# A nanobody against a DUF2093 protein

The target was a DUF2093 domain-containing protein from Hyphomicrobiales, and the binder a 126-residue nanobody. All structures and binding outcomes were computed rather than measured.

Target sequence: MNRHEDNFNGNKAELVYGDGEYHVVRRGSYVLCTVTGERILLEDLRYWHADRQEPYVDAAAALKRELELMASK

Starting nanobody: QVQLQESGGGLVMTGGSLRLSCAVSGRTSSIDVVAWFRQAPGKEREFVSGMTPSNGTTYSADSVKDRFTISRDKTKNTVYLQMNSLKPEDTAVYYCAAAKIRWRNGYSPIIEFDYWGQGTQVTVSS

Co-folded model of the target and the binder:
Amino acid sequence: MNRHEDNFNGNKAELVYGDGEYHVVRRGSYVLCTVTGERILLEDLRYWHADRQEPYVDAAAALKRELELMASK
Amino acid sequence: QVQLQESGGGLVMTGGSLRLSCAVSGRTSSIDVVAWFRQAPGKEREFVSGMTPSNGTTYSADSVKDRFTISRDKTKNTVYLQMNSLKPEDTAVYYCAAAKIRWRNGYSPIIEFDYWGQGTQVTVSS
Repeated sequence: MNRHEDNFNGNKAELVYGDGEYHVVRRGSYVLCTVTGERILLEDLRYWHADRQEPYVDAAAALKRELELMASK
Repeated sequence: QVQLQESGGGLVMTGGSLRLSCAVSGRTSSIDVVAWFRQAPGKEREFVSGMTPSNGTTYSADSVKDRFTISRDKTKNTVYLQMNSLKPEDTAVYYCAAAKIRWRNGYSPIIEFDYWGQGTQVTVSS
């Protein structure tokens, strides 16, 4: 019996991001990076923007997002 | 620790072009972003264009993205702003600025432009 790839760790989570913390609204194992679309396991999630409710896979993605927003003003 | 020197401003006719230069010196290894800002009389300073020197990625404000191009000469530590199809609305003092990125776990990065040049005047006449 093959395990479905999504069975790794369940469903996409829904989080509410605050400054330095987040709260789980719907249980799951991952979120998607706003910039790259990559899956971010909750245990690996380190970077987000609270006011925009955006998670990022790594520091580089977070930086790219900030620069893109400066350009759009 | 970082010094920025703009040059290349001046008077130009509508439809004309100018190239601004920003010479970057000092402890440049601590700089994550170089950007151009401008301030017209009576208005707030606004972002024009920026880049990340480490990989060359560039960004421009929507109002100028079709006309202005930021670039870098890696051998001279100089950042340029090529301004084409200039309009009277582009009249402003143009500033080169540099920022370090501060990283905090569980937060968005903070971009603080701590280093500024003295500015160069661009005047676009009808």

Numbering runs sequentially along each chain, without an antibody scheme. Mutations always refer to the binder.

In the starting model, CDR3 made most of the contacts. Its Gly106 and Ser108 formed backbone hydrogen bonds with the target's loops, at Gly20, Arg46 and Trp48. Binder Ile101, Trp103, Pro109, Ile111 and Phe113 lay along a helical target surface bearing Leu63, Leu67 and Met70, joined by CDR2 Tyr59 and framework Phe47. Each trial was compared with the working design, the best found up to that point.

## CDR3 at the target's loops and Met70

Trial 1 combined Y107F+S108F+F113Y in CDR3. Tyr107 had rested against target Asp19 and Gly20, Ser108 against Trp48 and His49, and Phe113 against Met70. The mutations left the predicted hold on the target looser than the working design's. No reliable pose emerged, and no single mutation could be blamed.

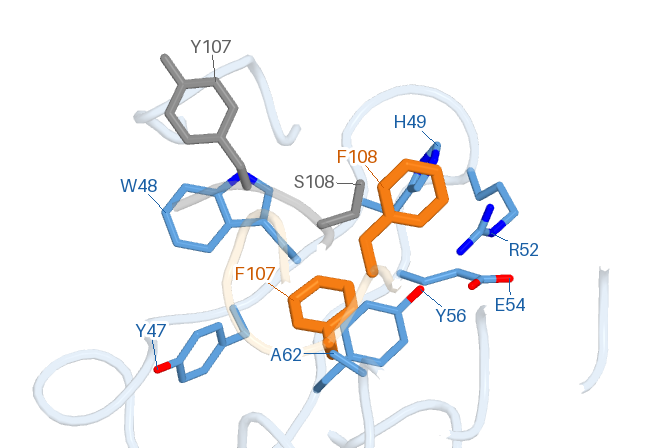
S108F and Y107F laid onto the earlier pose near target Tyr47, Trp48 and His49, with old side chains gray, new ones orange and target residues blue. Throughout, dashed lines are the polar contacts of just the one model drawn; the text goes by what most predictions agree on, which may be fewer bonds.

Trial 2 took F113Y alone, adding a hydroxyl to the ring that touched target Met70. This variant was expected to bind more weakly, and its placement was again uncertain. A polar group may have been unwelcome beside the greasy methionine.

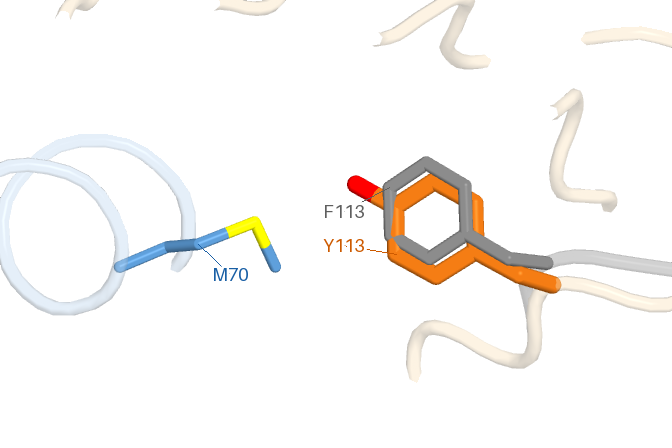
F113Y beside target Met70.

Trial 3 took Y107F alone, removing the hydroxyl from the ring beside target Asp19 and Gly20. The modelled binder held the target about as firmly as before. Phenylalanine kept both contacts and added Trp48, suggesting that the hydroxyl contributed little here.

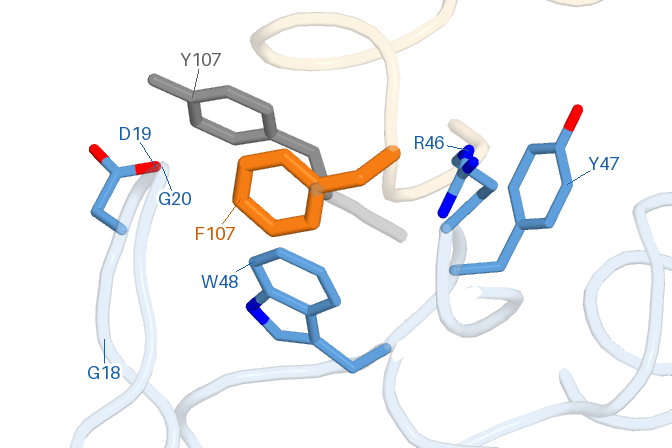
Y107F with target Asp19, Gly20 and Trp48.

Trial 4 made R104K, at a CDR3 arginine that only grazed target Tyr47. Predicted binding was preserved. Lys104 formed a salt bridge with target Asp19, and binder Asn105 hydrogen-bonded to the same residue, but Gly106 lost its bonds to target Arg46 and Trp48. Gains and losses may have cancelled, and the starting sequence remained the working design.

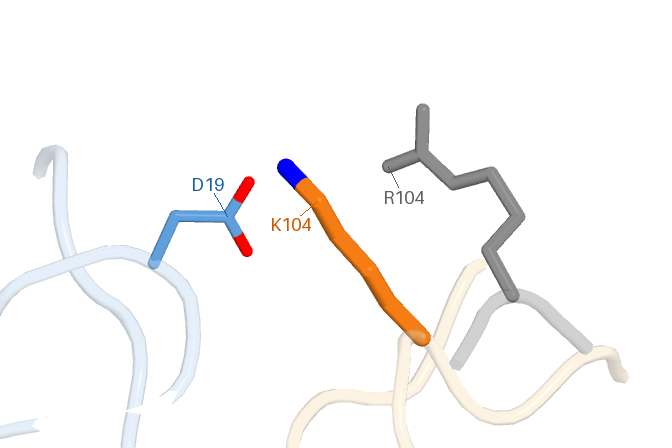
R104K near target Asp19, with the old binder laid onto the new pose.

## CDR2 and the middle of CDR3

Trial 5 made T52I in CDR2, where threonine had scarcely reached target Leu63. The predicted grip tightened, and the mutation was kept. Ile52 nestled against target Leu63, Lys64 and Leu67, and binder Thr57 also met Lys64. A larger, nonpolar side chain probably suited the leucine patch well enough to outweigh the loss of several CDR3 backbone hydrogen bonds.

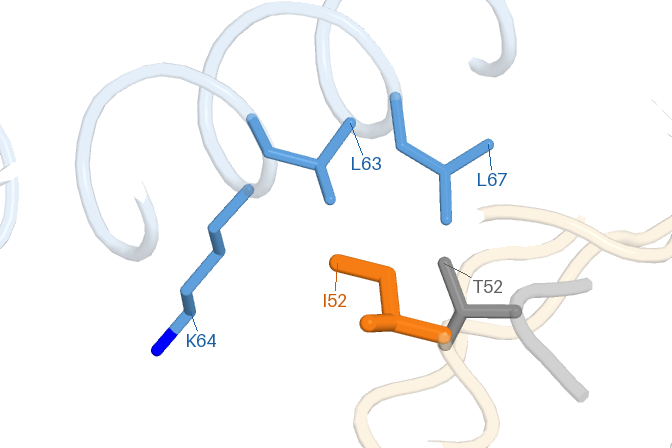
T52I against target Leu63, Lys64 and Leu67.

Trial 6 made G106V, at a glycine now only brushing target Arg46 and Tyr47. The target was predicted to find this a looser partner. Valine made the same faint contacts, which left the result unexplained, though the loop may have needed glycine's backbone freedom.

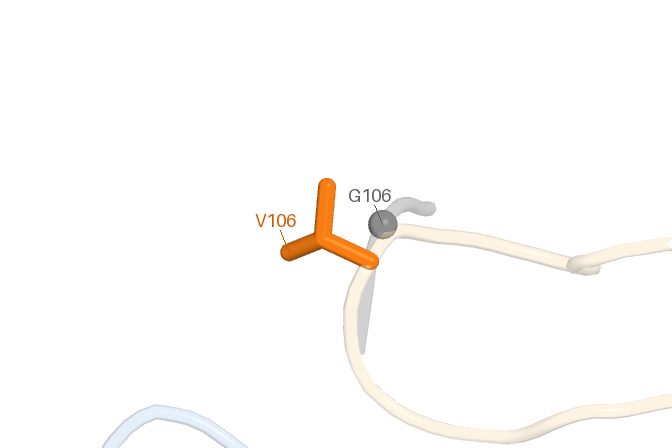
G106V, with no target residue close enough to be drawn.

Trial 7 combined R104K+Y107R+I111V. Arg104 by now had its own salt bridge to target Asp19. Tyr107 touched and hydrogen-bonded to Asp19, Gly20 and Trp48, while Ile111 lay on Leu63, Glu66, Leu67 and Met70. The set left the computed hold tighter, and all three mutations were carried forward.

Lys104 kept the salt bridge. Arg107 stayed against target Gly20 and Trp48 and bonded to the backbone of Arg46, despite that residue's like charge. Val111 retained only Glu66 and Met70, while binder Pro109 gained target His49 and Tyr56. The loop may have settled more snugly, but the credit could not be divided.

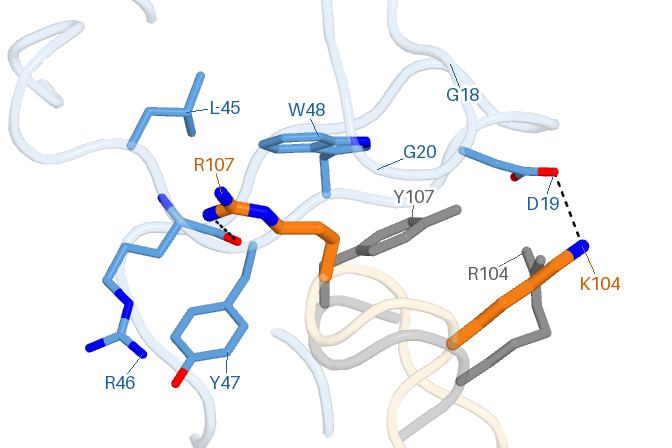
Y107R and R104K with target Asp19, Gly20, Arg46 and Trp48.

## Around Pro109

Trial 8 combined M51F+S108I+P109V. Met51 in CDR2 had skimmed target Leu67, Ser108 had bonded to the backbone of Trp48, and Pro109 had sat among His49, Tyr56, Ala62 and Glu66. One would expect the variant to bind far more weakly than the working design. It had no dependable pose. Losing the serine hydroxyl or the proline ring could have contributed, as could the bulk at position 51.

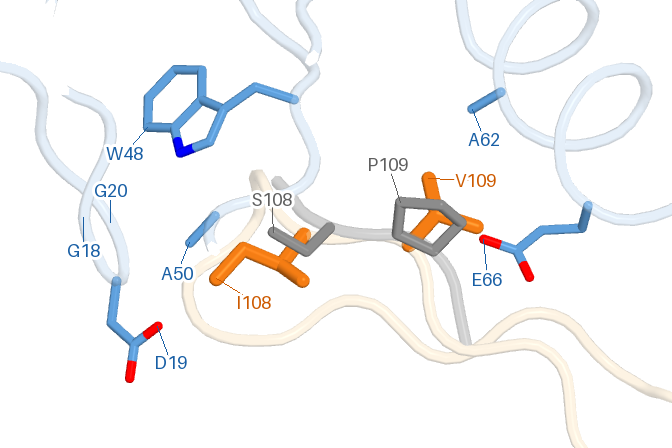
P109V and S108I near target Trp48, Ala50, Ala62 and Glu66.

Trial 9 made P109F alone, replacing the proline lodged between the target's His49 loop and its helix. The binder was predicted to hold on far less firmly, and could not be placed with confidence. Proline is compact and restrains the backbone, and phenylalanine probably failed to match either property.

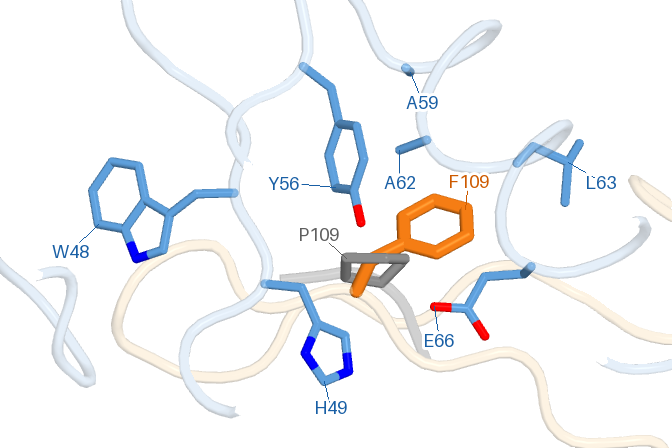
P109F among target His49, Tyr56, Ala62 and Glu66.

Trial 10 combined G50L+S108T+P109R. Gly50 in CDR2 had hardly touched target Leu67, Ser108 had bonded to Trp48, and Pro109 had occupied the same niche. Predicted binding was greatly diminished, with no trustworthy pose. Removing the proline was a plausible cause, although the other mutations were not separated from it.

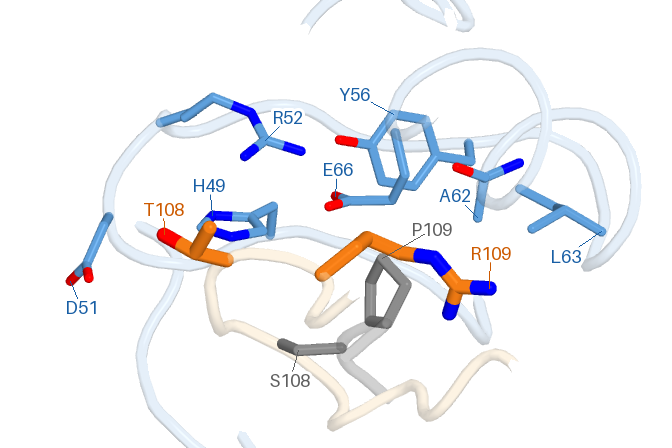
S108T and P109R laid onto the earlier pose near target His49, Tyr56, Ala62 and Glu66.

## CDR3 along Arg46 and Trp48

Trial 11 made R107L, at the arginine that lay on target Gly20 and Trp48 and bonded to the backbones of Arg46 and Trp48. The modelled grip loosened sharply. Leu107 touched only Asp19. Binder Gly106 gained backbone bonds, but the Lys104 salt bridge and the Ser108 hydrogen bond disappeared. Leucine's side chain cannot donate hydrogen bonds, and the loop apparently rearranged.

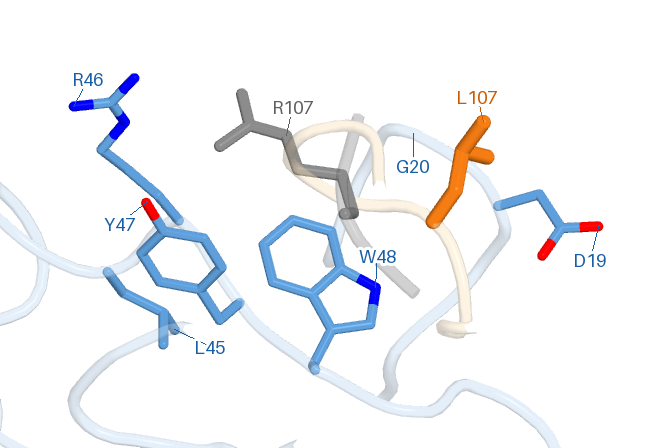
R107L near target Asp19, Gly20, Arg46 and Trp48.

Trial 12 combined G106D+P109G+V111L. Gly106 had grazed target Arg46 and Tyr47, Pro109 had filled its niche, and Val111 had touched Glu66 and Met70. The target was expected to find this a much looser partner. Asp106 made no salt bridge with target Arg46, Gly109 traded proline's packing for a backbone bond to Trp48, and Leu111 lost Met70. Binder Arg107 also lost its bond to Arg46, so the cost may have been shared.

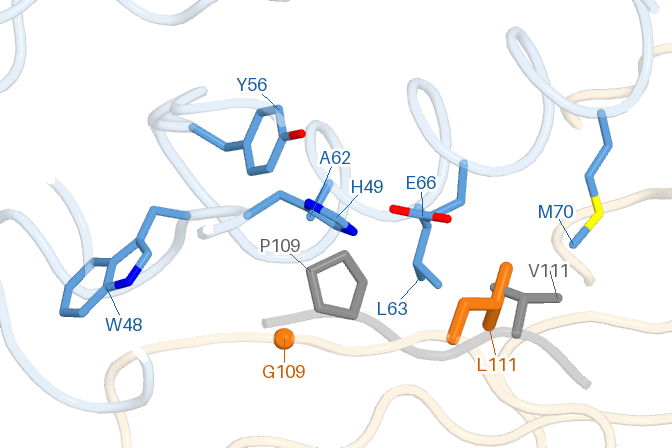
P109G and V111L near target Trp48, Glu66 and Met70.

Trial 13 combined I52V+T57R+S108P. Ile52 had covered target Leu63 and Leu67, Thr57 had brushed Leu67, and Ser108 had bonded to Trp48. The mutations left the predicted hold far looser and the pose unresolved. Proline lacks both a hydroxyl and a backbone NH to offer Trp48, but the CDR2 changes could also have mattered.

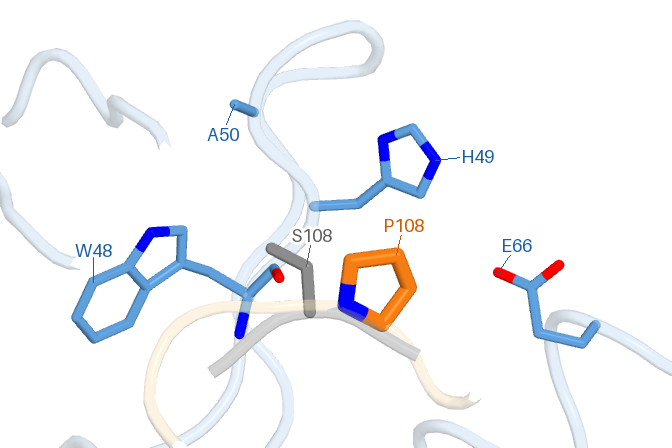
S108P near target Trp48, His49 and Ala50.

## The contacts at Asp19 and Met70

Trial 14 made K104N, at the lysine paired with target Asp19. This variant was expected to bind more weakly. The shorter, neutral asparagine hardly reached Asp19, and a few contacts elsewhere faded. Since both arginine and lysine had formed the salt bridge, a long, positive side chain seemed to be what mattered.

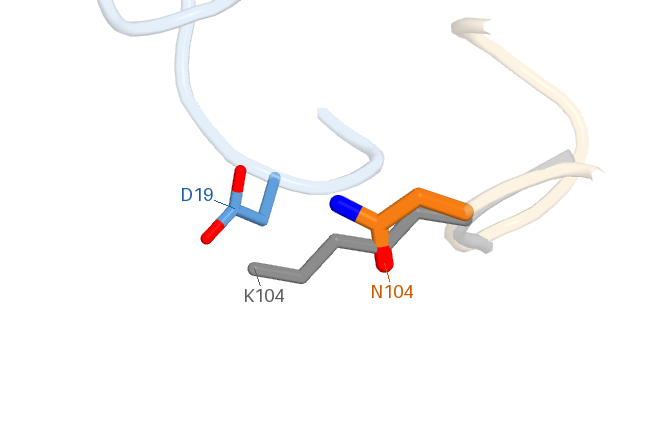
K104N beside target Asp19.

Trial 15 made F113H, exchanging the ring on target Met70 for a smaller, polar one. The modelled binder held the target much less firmly. Histidine still touched Met70, so contacts alone did not explain the drop. Together with F113Y, it suggested that this site preferred a wholly nonpolar ring.

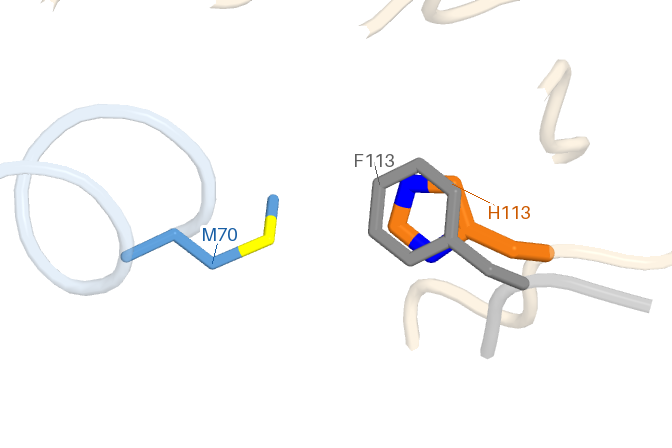
F113H beside target Met70.

## The Trp48 loop and the helical face

Trial 16 made S108T alone, adding a methyl group to the serine bonded to the backbone of target Trp48. Predicted binding was enhanced, and the mutation joined the working design. Thr108 kept that bond, added a backbone-to-backbone bond with Trp48, bonded to the backbone of Ala50 and leaned on His49. Its branch may have steadied the hydroxyl while adding packing. The loss in trial 10 therefore probably came from its companions there.

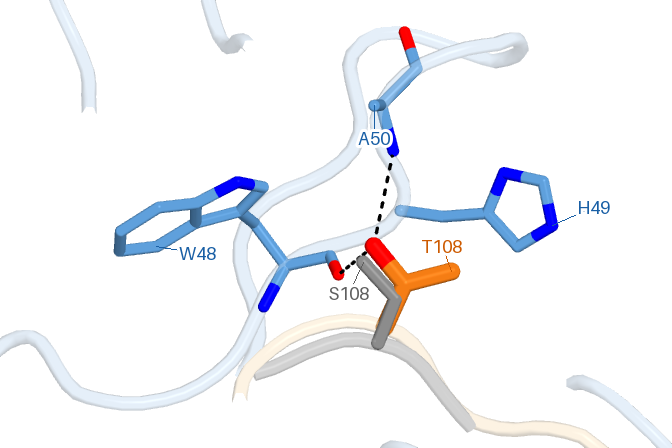
S108T with target Trp48, His49 and Ala50.

Trial 17 combined A99L+I101V+R107I in CDR3. Ala99 had made no lasting target contact, Ile101 had touched Leu63, and Arg107 had bonded to Arg46 and Trp48. The predicted grip loosened greatly. Leu99 still made no steady contact, and Val101 nearly lost Leu63. Ile107 lay on Gly20, Tyr47 and Trp48 without hydrogen bonds, while binder Thr108 lost its backbone pairing with Trp48 and its bond to Ala50. Both packing and bonding appeared to suffer.

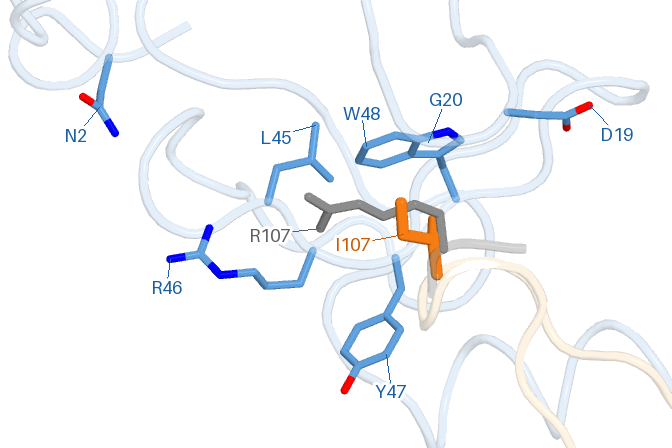
R107I near target Gly20, Arg46, Tyr47 and Trp48.

Trial 18 combined D32H+Y59W+F113Y. Asp32 in CDR1 had just reached target Leu63, Tyr59 had spanned Lys64, Leu67, Glu68 and Ala71, and Phe113 had rested on Met70. The target was predicted to find this a far looser partner, and no convincing pose emerged. F113Y had been unfavorable alone, but the other mutations' effects remained unknown.

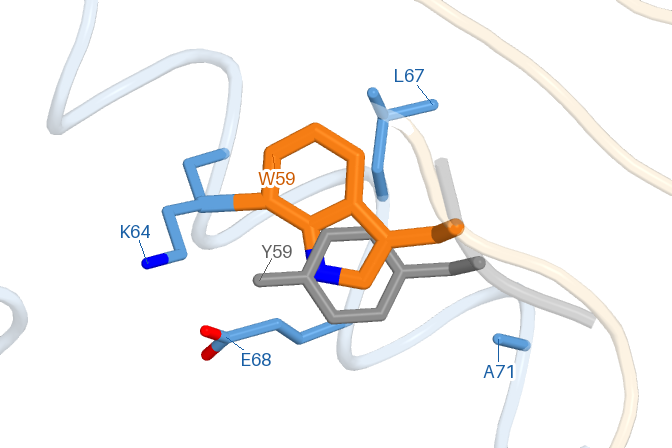
Y59W near target Lys64, Leu67, Glu68 and Ala71.

Trial 19 took R107I alone, replacing the arginine bonded to the backbones of target Arg46 and Trp48. It left the computed hold looser than the working design's. As in trial 17, isoleucine packed without hydrogen bonds, and binder Thr108 lost the same bonds. Arg107 thus seemed to support its neighbor. The milder drop suggested that A99L, I101V or both had added to the earlier loss.

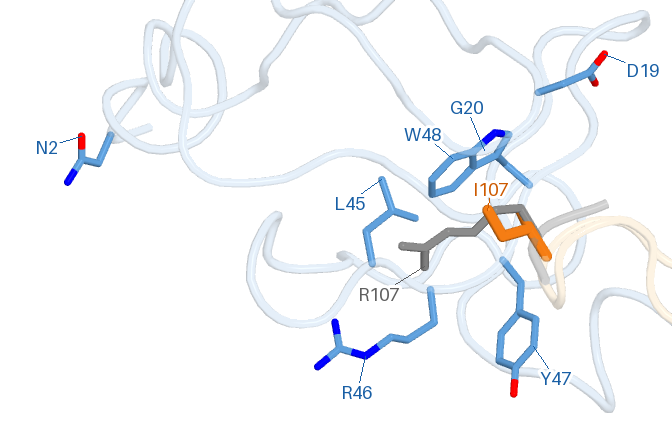
R107I alone beside target Gly20, Arg46, Tyr47 and Trp48.

## What the target wants

The best design came from trial 16 and carried T52I+R104K+Y107R+S108T+I111V. It had a confidently modelled interface and was predicted to bind far better than the starting nanobody.

Final nanobody: QVQLQESGGGLVMTGGSLRLSCAVSGRTSSIDVVAWFRQAPGKEREFVSGMIPSNGTTYSADSVKDRFTISRDKTKNTVYLQMNSLKPEDTAVYYCAAAKIRWKNGRTPIVEFDYWGQGTQVTVSS

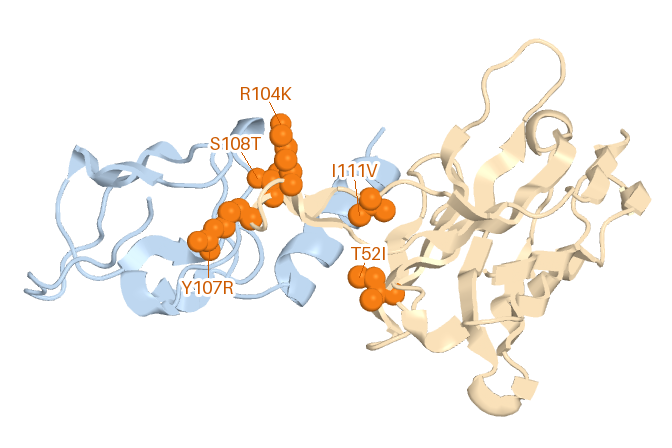
The final complex, with the target pale blue, the binder pale orange and side chains that differ from the start as orange spheres.

Along the target's helix, the predictions favored nonpolar packing: binder Ile52 on Leu63 and Leu67, and Phe113 on Met70. Binder Phe47, Tyr59, Ile101, Trp103 and Val111 completed that surface, though none was varied alone. Between helix and loop, they favored the compact, rigid Pro109.

At the target's loops, the predictions favored a positive side chain at binder position 104 for Asp19, glycine at 106, and side chains that hydrogen-bond to exposed backbone: Arg107 for Arg46, and Thr108 for Trp48 and Ala50.

They disfavored polar rings at 113, leucine or isoleucine in place of Arg107, and the neutral asparagine at 104. Every variant that replaced Gly106 or Pro109 was also predicted to bind more weakly.